Fitting a nanobody to a helix and strand of Rpo11

A helix and a neighbouring strand pose a mixed chemical problem. Greasy side chains need covering, charged ones need partners or access to water, and exposed backbone accepts hydrogen bonds only from groups in just the right place. Here that surface belongs to DNA-directed RNA polymerase subunit Rpo11, from an unclassified member of the Euryarchaeota, and the binder is a nanobody. All the structures and binding effects below come from computation, with no measurement behind them.

The target sequence is: MQLRLLEKGKNSIRIEISNPDDTVVYPLLTALLRHEDVSDARYFTGHPQLDKPVLTIETKKGNPQTVLKKVAEDLASEYASAKQLLERELK

The starting nanobody is: QVQLVESGGGLVQAGGTLKLSCAASGSISSFYFVAWYRQAPGKQRELVASIVGERNTEYADSVKGRFTISKDNAENTLYLRMNSLKPEDTAVYYCKAASLLDYELRAYWGQGTQVTVSS

Co-folded model of the target and the binder:
């Protein structure tokens, strides 16, 4: 999965995603949709053979790159916590 | 093209129950993500409840056990049942729904409905 910056504004960012991994992208999109500082999050997939997916993030406040990084960090933390729980409960 | 319209708000006594509805219009097939937010005067908008996919629900700690979010894909409607209401639940409630349209998954917001809980 490769990321390419398409556009960057004060409160918006557009990122092209080559060879997307849905097990990464959809949880990330969900966390963005839940985030209170995110005014809009859009994921364009297009035709799988012709188009490259684009993630668009708009924020009502704060830098969208900072928000995206924080969301990704929090998601990684959630998976780390789930691993600990599984290790405890599945002897 | 997609419009979300909330209804069911109003004035209720503490301890009471309300059921909010949010009807979606336009060309959509189903909801990927649905949520209810609320904003009290002078406060930031906060997430109250959400559903991802069909069964992945989350609730704010302040409403857990009292509020229930649900959706009806056939009617393109989402709901928030609020039990044991407290004055602290007084706010404008907003629905949010994300759906796939024209190869793009994006979210839509409603205009809000007022909920006032008197003591």
């Amino acid at each position: 999965m490769q990321l390419r910056l398409l556009e960057k504004g004060k409160n918006s960012i557009r990122i092209e995603i080559s060879n997307p991994d849905d097990t990464v992208v959809y949880p990330l999109l969900t966390a963005l949709l839940r985030h209170e500082d995110v005014s809009d999050a859009r994921y364009f997939t297009g035709h799988p053979q012709l188009d490259k997916p684009v993630l668009t993030i708009e924020t009502k406040k704060g830098n969208p790159q900072t928000v995206l990084k924080k969301v990704a960090e929090d998601l990684a933390s959630e998976y780390a916590s789930a691993k600990q729980l599984l290790e405890r409960e599945l002897k | 093209q997609v419009q979300l319209v909330e209804s069911g708000g109003g004035l209720v006594q503490a301890g009471g129950t309300l059921k909010l509805s949010c009807a979606a219009s336009g060309s959509i097939s189903s909801f990927y993500f649905v949520a209810w937010y609320r904003q009290a005067p002078g406060k930031q908008r906060e997430l109250v409840a959400s559903i991802v996919g069909e069964r992945n629900t989350e609730y704010a700690d302040s409403v857990k056990g009292r509020f229930t979010i649900s959706k009806d894909n056939a009617e393109n409607t989402l709901y928030l049942r609020m039990n044991s209401l407290k004055p602290e639940d007084t706010a404008v409630y907003y629905c949010k729904a994300a759906s796939l349209l024209d190869y793009e998954l994006r979210a839509y917001w409603g205009q809000g409905t007022q909920v006032t809980v008197s003591s």

Residues are numbered sequentially along each chain, without an antibody numbering scheme. Each design edits the best one so far, the incumbent, and is compared with it.

What happens with E104D, which shortens an acid in the binder's CDR3 loop? Glu104 forms a salt bridge with the target's Arg42 and rests against Phe44. The edit is predicted to diminish binding. The model cannot place this variant reliably, but aspartate keeps the charge, so the loss probably comes down to reach.

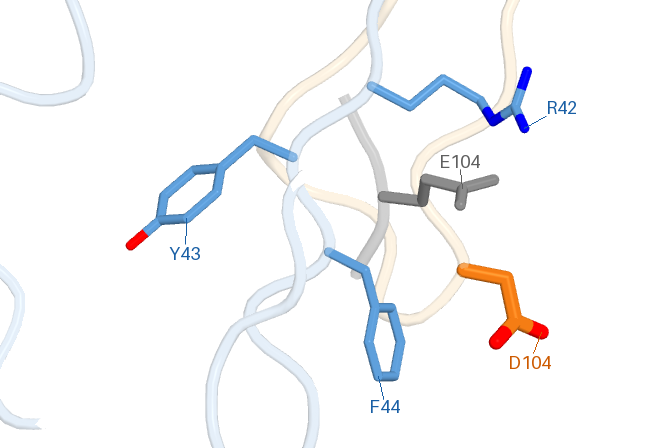
E104D beside the target's Arg42, Tyr43 and Phe44, with the old side chain gray, the new one orange and target residues blue. Each close-up shows one of several predicted models, with close polar atoms joined by dashes; the description keeps to bonds found in a majority of the models.

How does L105W fare? The binder's Leu105 touches the target's Leu29, while its backbone hydrogen bonds to that of Tyr43. Predicted binding diminishes, and no dependable pose emerges. A bulky indole may be hard to fit without disturbing the backbone pairing.

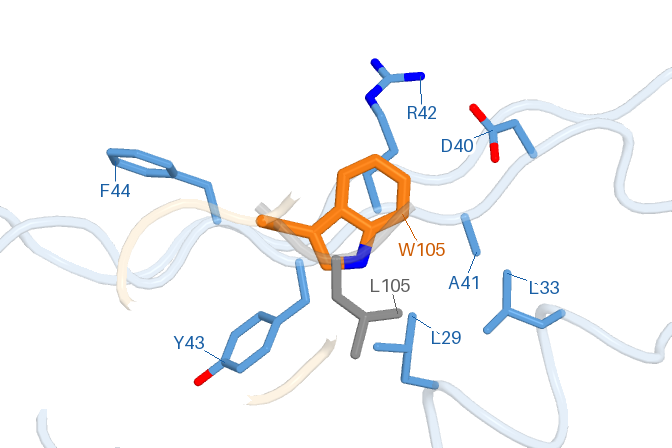
L105W near the target's Leu29, Leu33 and Tyr43.

What about Y103V, also in CDR3? Tyr103 lies against the target's Phe44 and Gly46, and its backbone hydrogen bonds to Thr45. This edit is predicted to diminish binding sharply. The variant's position is uncertain, though valine plausibly covers too little of the surface that the ring did.

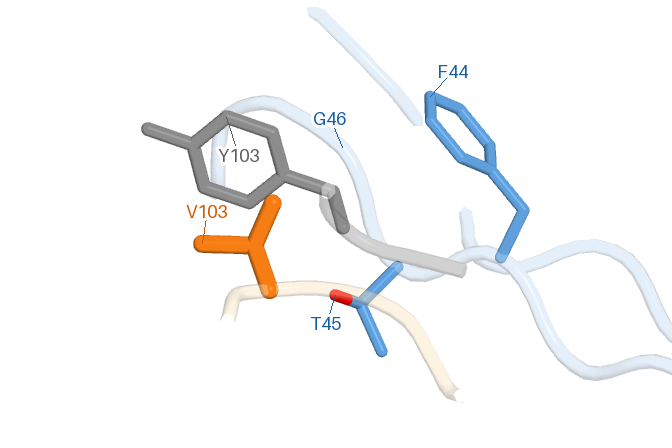
Y103V with the target's Phe44, Thr45 and Gly46.

What does Y32T do in CDR1? The binder's Tyr32 sits against Leu33 on the target's helix and hydrogen bonds to Thr30 and the backbone of Tyr26. Modelled binding diminishes greatly, leaving no trustworthy pose. Threonine retains a hydroxyl, but on a far shorter side chain that presumably cannot span the same space.

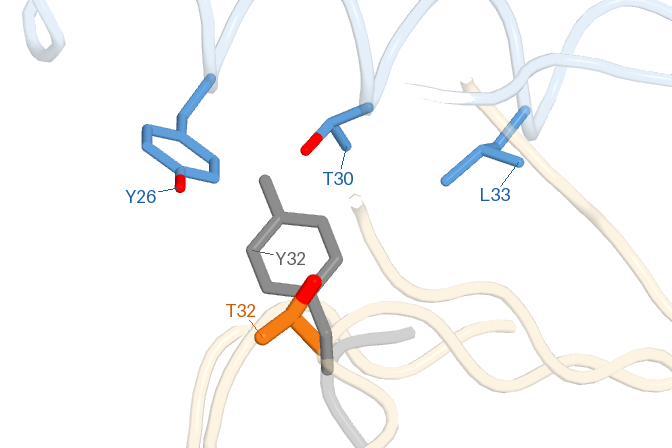
Y32T, overlaid on the earlier pose, with the target's Tyr26, Thr30 and Leu33.

Would an amide behave differently? Y32N replaces the same tyrosine, with its links to the target's Tyr26, Thr30 and Leu33. Again the prediction is greatly diminished binding, with no settled placement. An ability to hydrogen bond seems insufficient here.

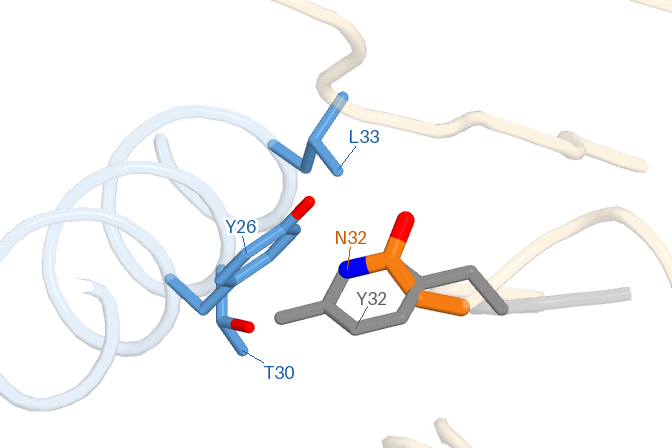
Y32N, overlaid on the earlier pose, with the target's Tyr26, Thr30 and Leu33.

And what of Y32M, which offers those helix residues a flexible, nonpolar chain instead of tyrosine? It too is expected to diminish binding severely, and its pose is unresolved. Taken together, these substitutions suggest that the position needs a flat, rigid ring.

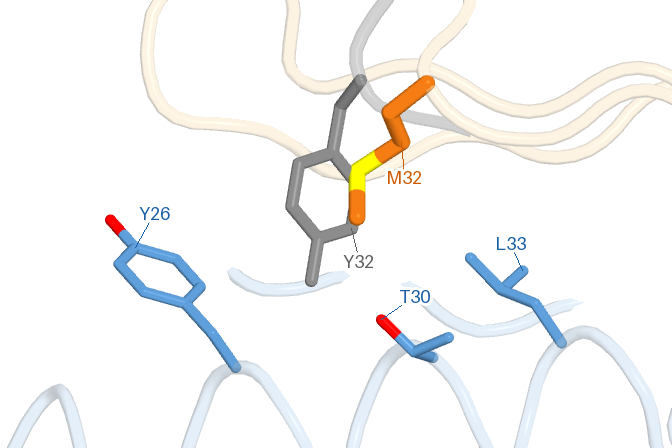
Y32M with the target's Tyr26, Thr30 and Leu33.

What follows from R106N? The binder's Arg106, in CDR3, lies against the target's Arg42, putting like charges close together. Binding is predicted to diminish steeply, and the model finds no reliable arrangement. Arginines can stack their flat ends despite their charge, so that contact may be worth more than the repulsion costs.

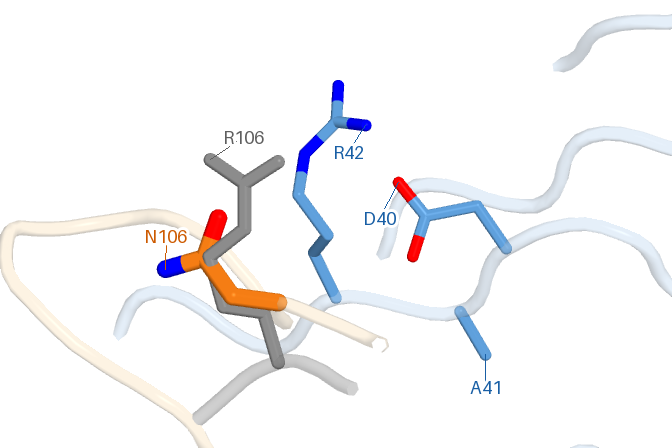
R106N, overlaid on the earlier pose, with the target's Asp40, Ala41 and Arg42.

How does Y103L compare with the incumbent? It puts leucine where tyrosine meets the target's Phe44, Thr45 and Gly46. Computed binding is much diminished, with no convincing pose. Leucine is larger than valine and also greasy, so hydrophobic bulk alone apparently cannot replace the ring.

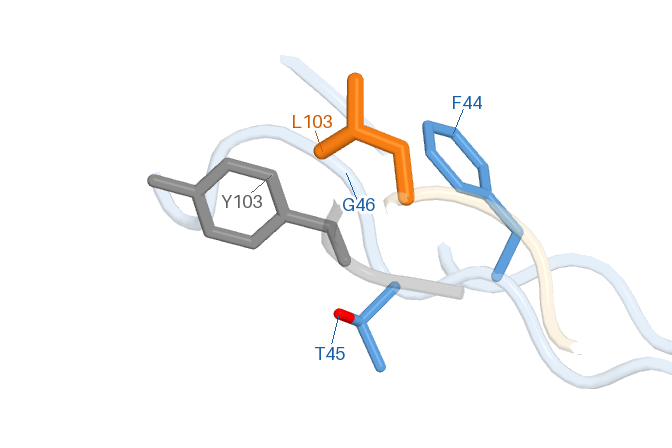
Y103L with the target's Phe44, Thr45 and Gly46.

What if Y103G removes the side chain altogether? Tyr103 uses its backbone to bond to the target's Thr45, as well as touching Phe44 and Gly46. The edit is predicted to diminish binding heavily, and the placement is again uncertain. Glycine could in principle make those backbone bonds, which suggests that the ring helps hold the loop where they can form.

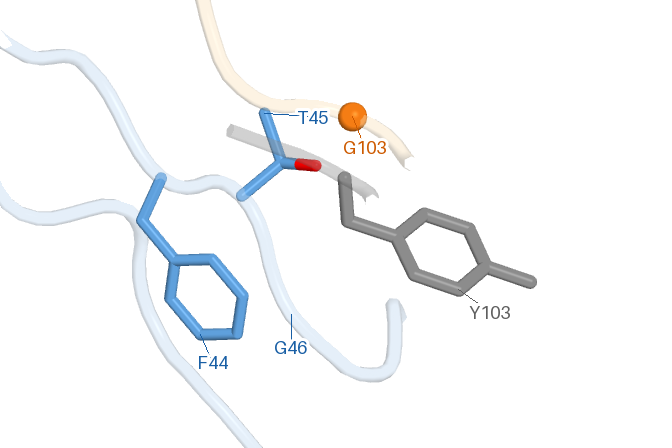
Y103G with the target's Phe44, Thr45 and Gly46.

What comes of L100W? Leu100, in the binder's CDR3, has no consistent contact with the target. This edit is predicted to boost binding, and the design becomes the incumbent. Trp100 settles against the target's Tyr26, Tyr43 and Thr45, probably because its broad indole bridges helix and strand where leucine fell short. Elsewhere, hydrogen bonds appear from the binder's Leu47 backbone to the target's Glu36, and from the binder's Trp109 to the target's Ser39 backbone.

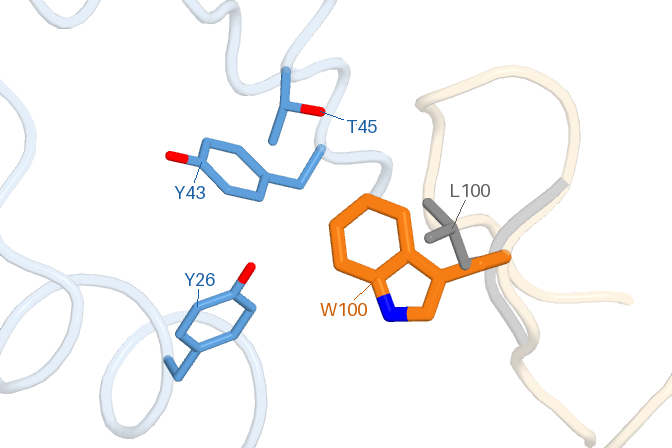
L100W with the target's Tyr26, Tyr43 and Thr45.

How does a smaller ring do there? W100H replaces the tryptophan touching the target's Tyr26, Tyr43 and Thr45. Predicted binding diminishes. His100 touches Tyr26 and hydrogen bonds to it, but loses Tyr43 and Thr45. Broad coverage appears to matter more than the added polar bond, and Trp100 stays.

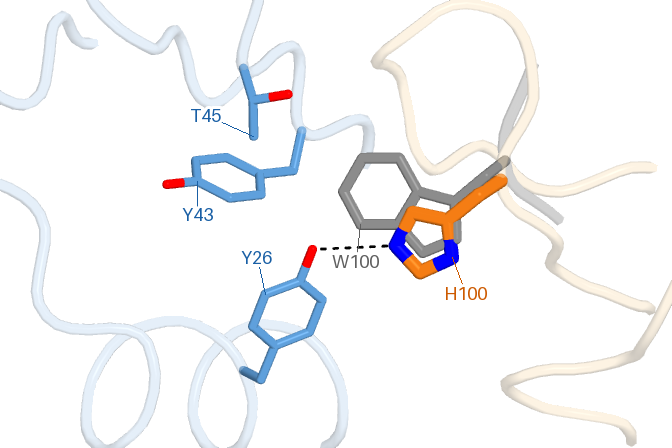
W100H with the target's Tyr26, Tyr43 and Thr45.

What happens when Y32F takes away just a hydroxyl? In the incumbent, Tyr32 hydrogen bonds to the target's Thr30 and touches Leu33. The model predicts a boost in binding, so Phe32 joins Trp100 in the new incumbent. The ring gives up the Thr30 bond and nestles among Tyr26, Leu29 and Leu33, while the recently gained bonds to Glu36 and Ser39 disappear. This largely nonpolar patch seems to want the ring, which threonine, asparagine and methionine all lack, and to suit it better without the hydroxyl.

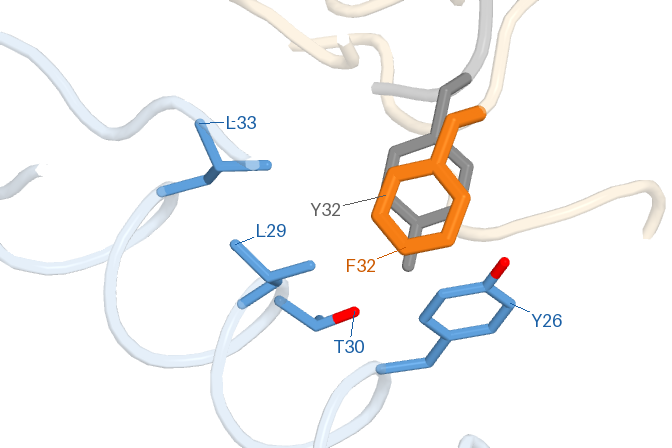
Y32F with the target's Tyr26, Leu29, Thr30 and Leu33.

What about F33V, next door in CDR1? The binder's Phe33 leans on the target's Leu33 and Arg34. The edit is expected to diminish binding. Val33 touches Thr30 and Leu33 but misses Arg34, as the binder's Leu47 now does too. A new salt bridge from the binder's Arg106 to the target's Asp40 evidently does not compensate, perhaps because Arg34 is left less well covered.

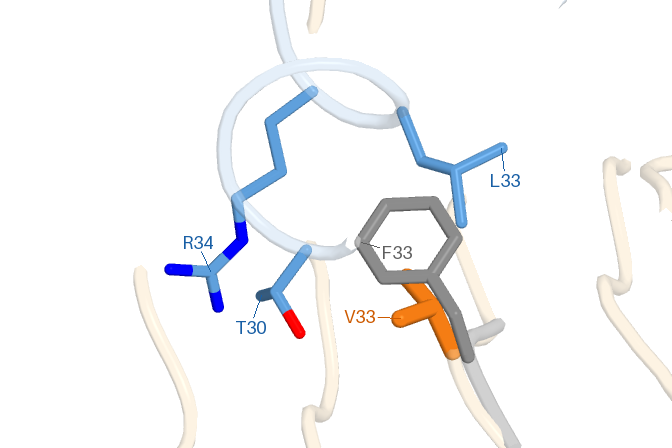
F33V with the target's Thr30, Leu33 and Arg34.

What does V52A do in CDR2? The incumbent's Val52 touches the target's Thr30. Trimming it is predicted to boost binding, and Ala52 is carried forward with Phe32 and Trp100. Alanine still touches Thr30, so the contacts do not explain the gain. A smaller side chain may simply let the helix sit more comfortably.

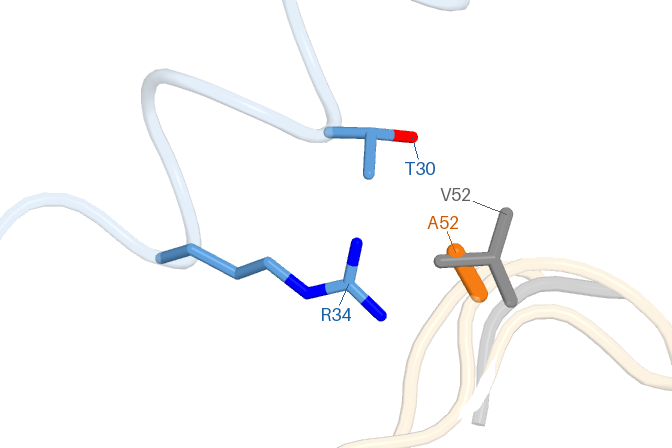
V52A with the target's Thr30 and Arg34.

How does R106H turn out? It swaps the arginine lying against the target's Arg42 for a shorter, mostly neutral ring. Modelled binding diminishes drastically, with no secure pose. As with asparagine, easing the charge repulsion brings no benefit, hinting that arginine's length or shape matters.

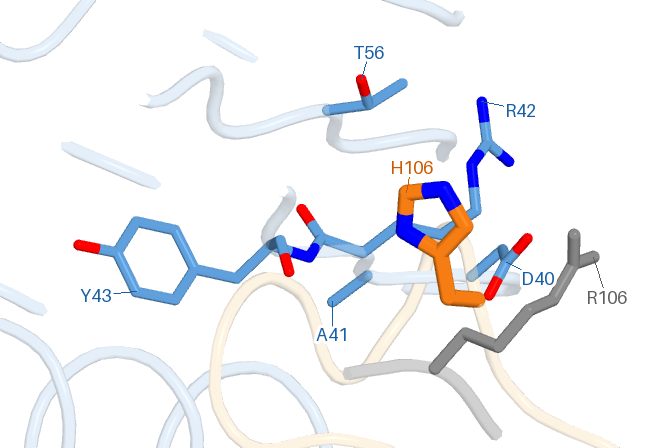
R106H, overlaid on the earlier pose, with target residues including Asp40, Arg42 and Tyr43.

What is the effect of S50A? Ser50, in the binder's CDR2, hydrogen bonds to the target's Arg34. Binding is predicted to diminish greatly. The variant cannot be positioned with confidence, but alanine lacks only the hydroxyl, so Arg34 probably needs an oxygen partner here.

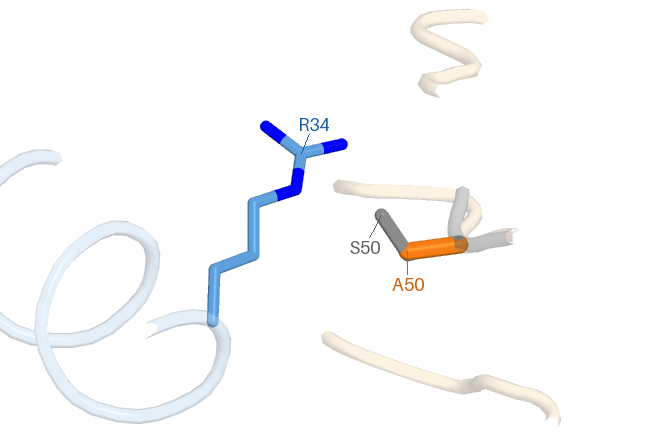
S50A, overlaid on the earlier pose, with the target's Arg34.

What if A52K introduces a long, charged side chain? The binder's Ala52 sits against the target's Thr30. Computed binding diminishes sharply, and no reliable pose results. Lysine may crowd a spot where alanine already outperforms valine, and it would bring positive charge near the target's Arg34.

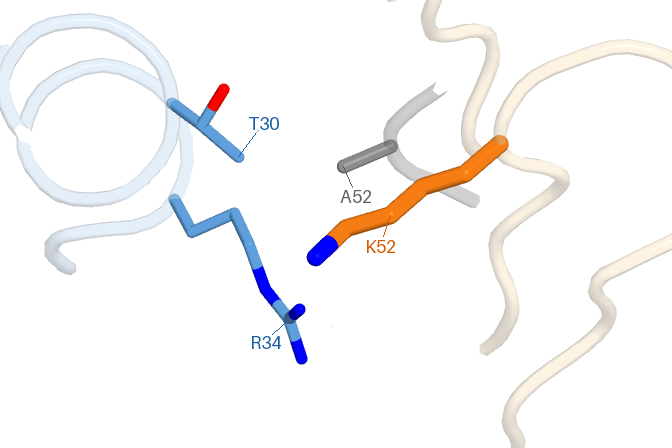
A52K with the target's Thr30 and Arg34.

Where does I51S lead? The binder's Ile51, in CDR2, only grazes the target's Arg34. Predicted binding is essentially unchanged, so the incumbent stands. Ser51 is just as peripheral, which likely explains the tolerance. The binder's Ser50 gains close contact with Arg34, while Leu47 loses it and Tyr37 drops its hydrogen bond to the target's Leu33 backbone.

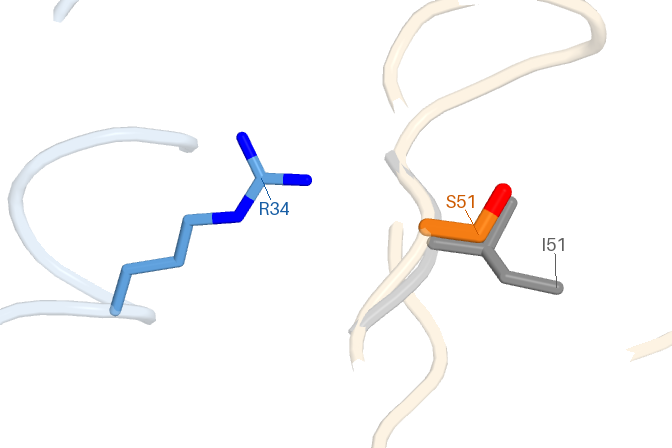
I51S with the target's Arg34.

And how does S50D fare, putting an acid in place of the serine that hydrogen bonds to the target's Arg34? It is predicted to leave binding about level, and the incumbent keeps Ser50. Asp50 lies against Arg34 and forms a salt bridge, supplying the oxygen partner that alanine could not. That gain may be offset by lost contacts between the binder's Tyr37, Leu47 and Ala52 and the target's Leu33, Arg34 and Thr30, respectively.

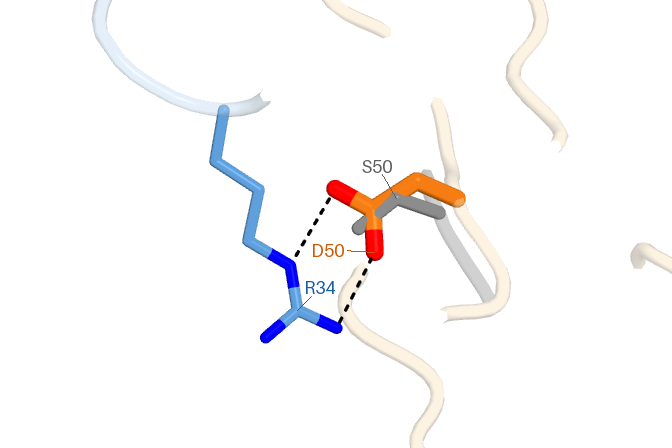
S50D with the target's Arg34.

The best design overall carries Y32F, V52A and L100W. It has a confidently modelled interface and is predicted to bind far better than the start.

Its sequence is: QVQLVESGGGLVQAGGTLKLSCAASGSISSFFFVAWYRQAPGKQRELVASIAGERNTEYADSVKGRFTISKDNAENTLYLRMNSLKPEDTAVYYCKAASWLDYELRAYWGQGTQVTVSS

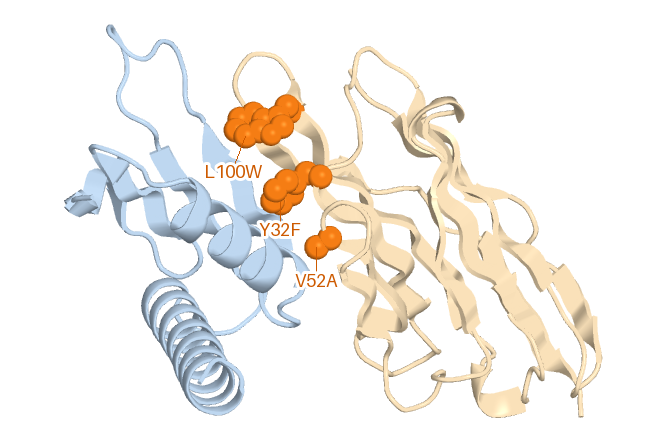
The final complex, with the target pale blue, the binder pale orange and the side chains that differ from the start as orange spheres.

For this target, the predictions favor aromatic rings over the helix and the adjoining strand. Binder position 32 does best with phenylalanine against the target's Tyr26, Leu29 and Leu33, and position 100 with tryptophan spanning Tyr26, Tyr43 and Thr45. The binder should keep Phe33 against Leu33 and Arg34, and Tyr103 against Phe44 and Gly46. Every smaller or nonaromatic replacement tried for these rings lowers predicted binding.

The target's Arg34 appears to want oxygen partners: serine or aspartate at binder position 50, alongside the final design's Asn56 and Glu58. Position 52 is best kept small, while position 51 tolerates serine. The binder's Tyr37 and Lys96 hydrogen bond to the target's Leu33 backbone, though neither was varied.

Along the strand, the predictions favor keeping Glu104, Leu105 and Arg106, with the backbones of binder residues 103 and 105 paired to the target's Thr45 and Tyr43. They argue against shortening the acid at 104, putting tryptophan at 105 or lysine at 52, and replacing Arg106 merely because it sits beside another arginine.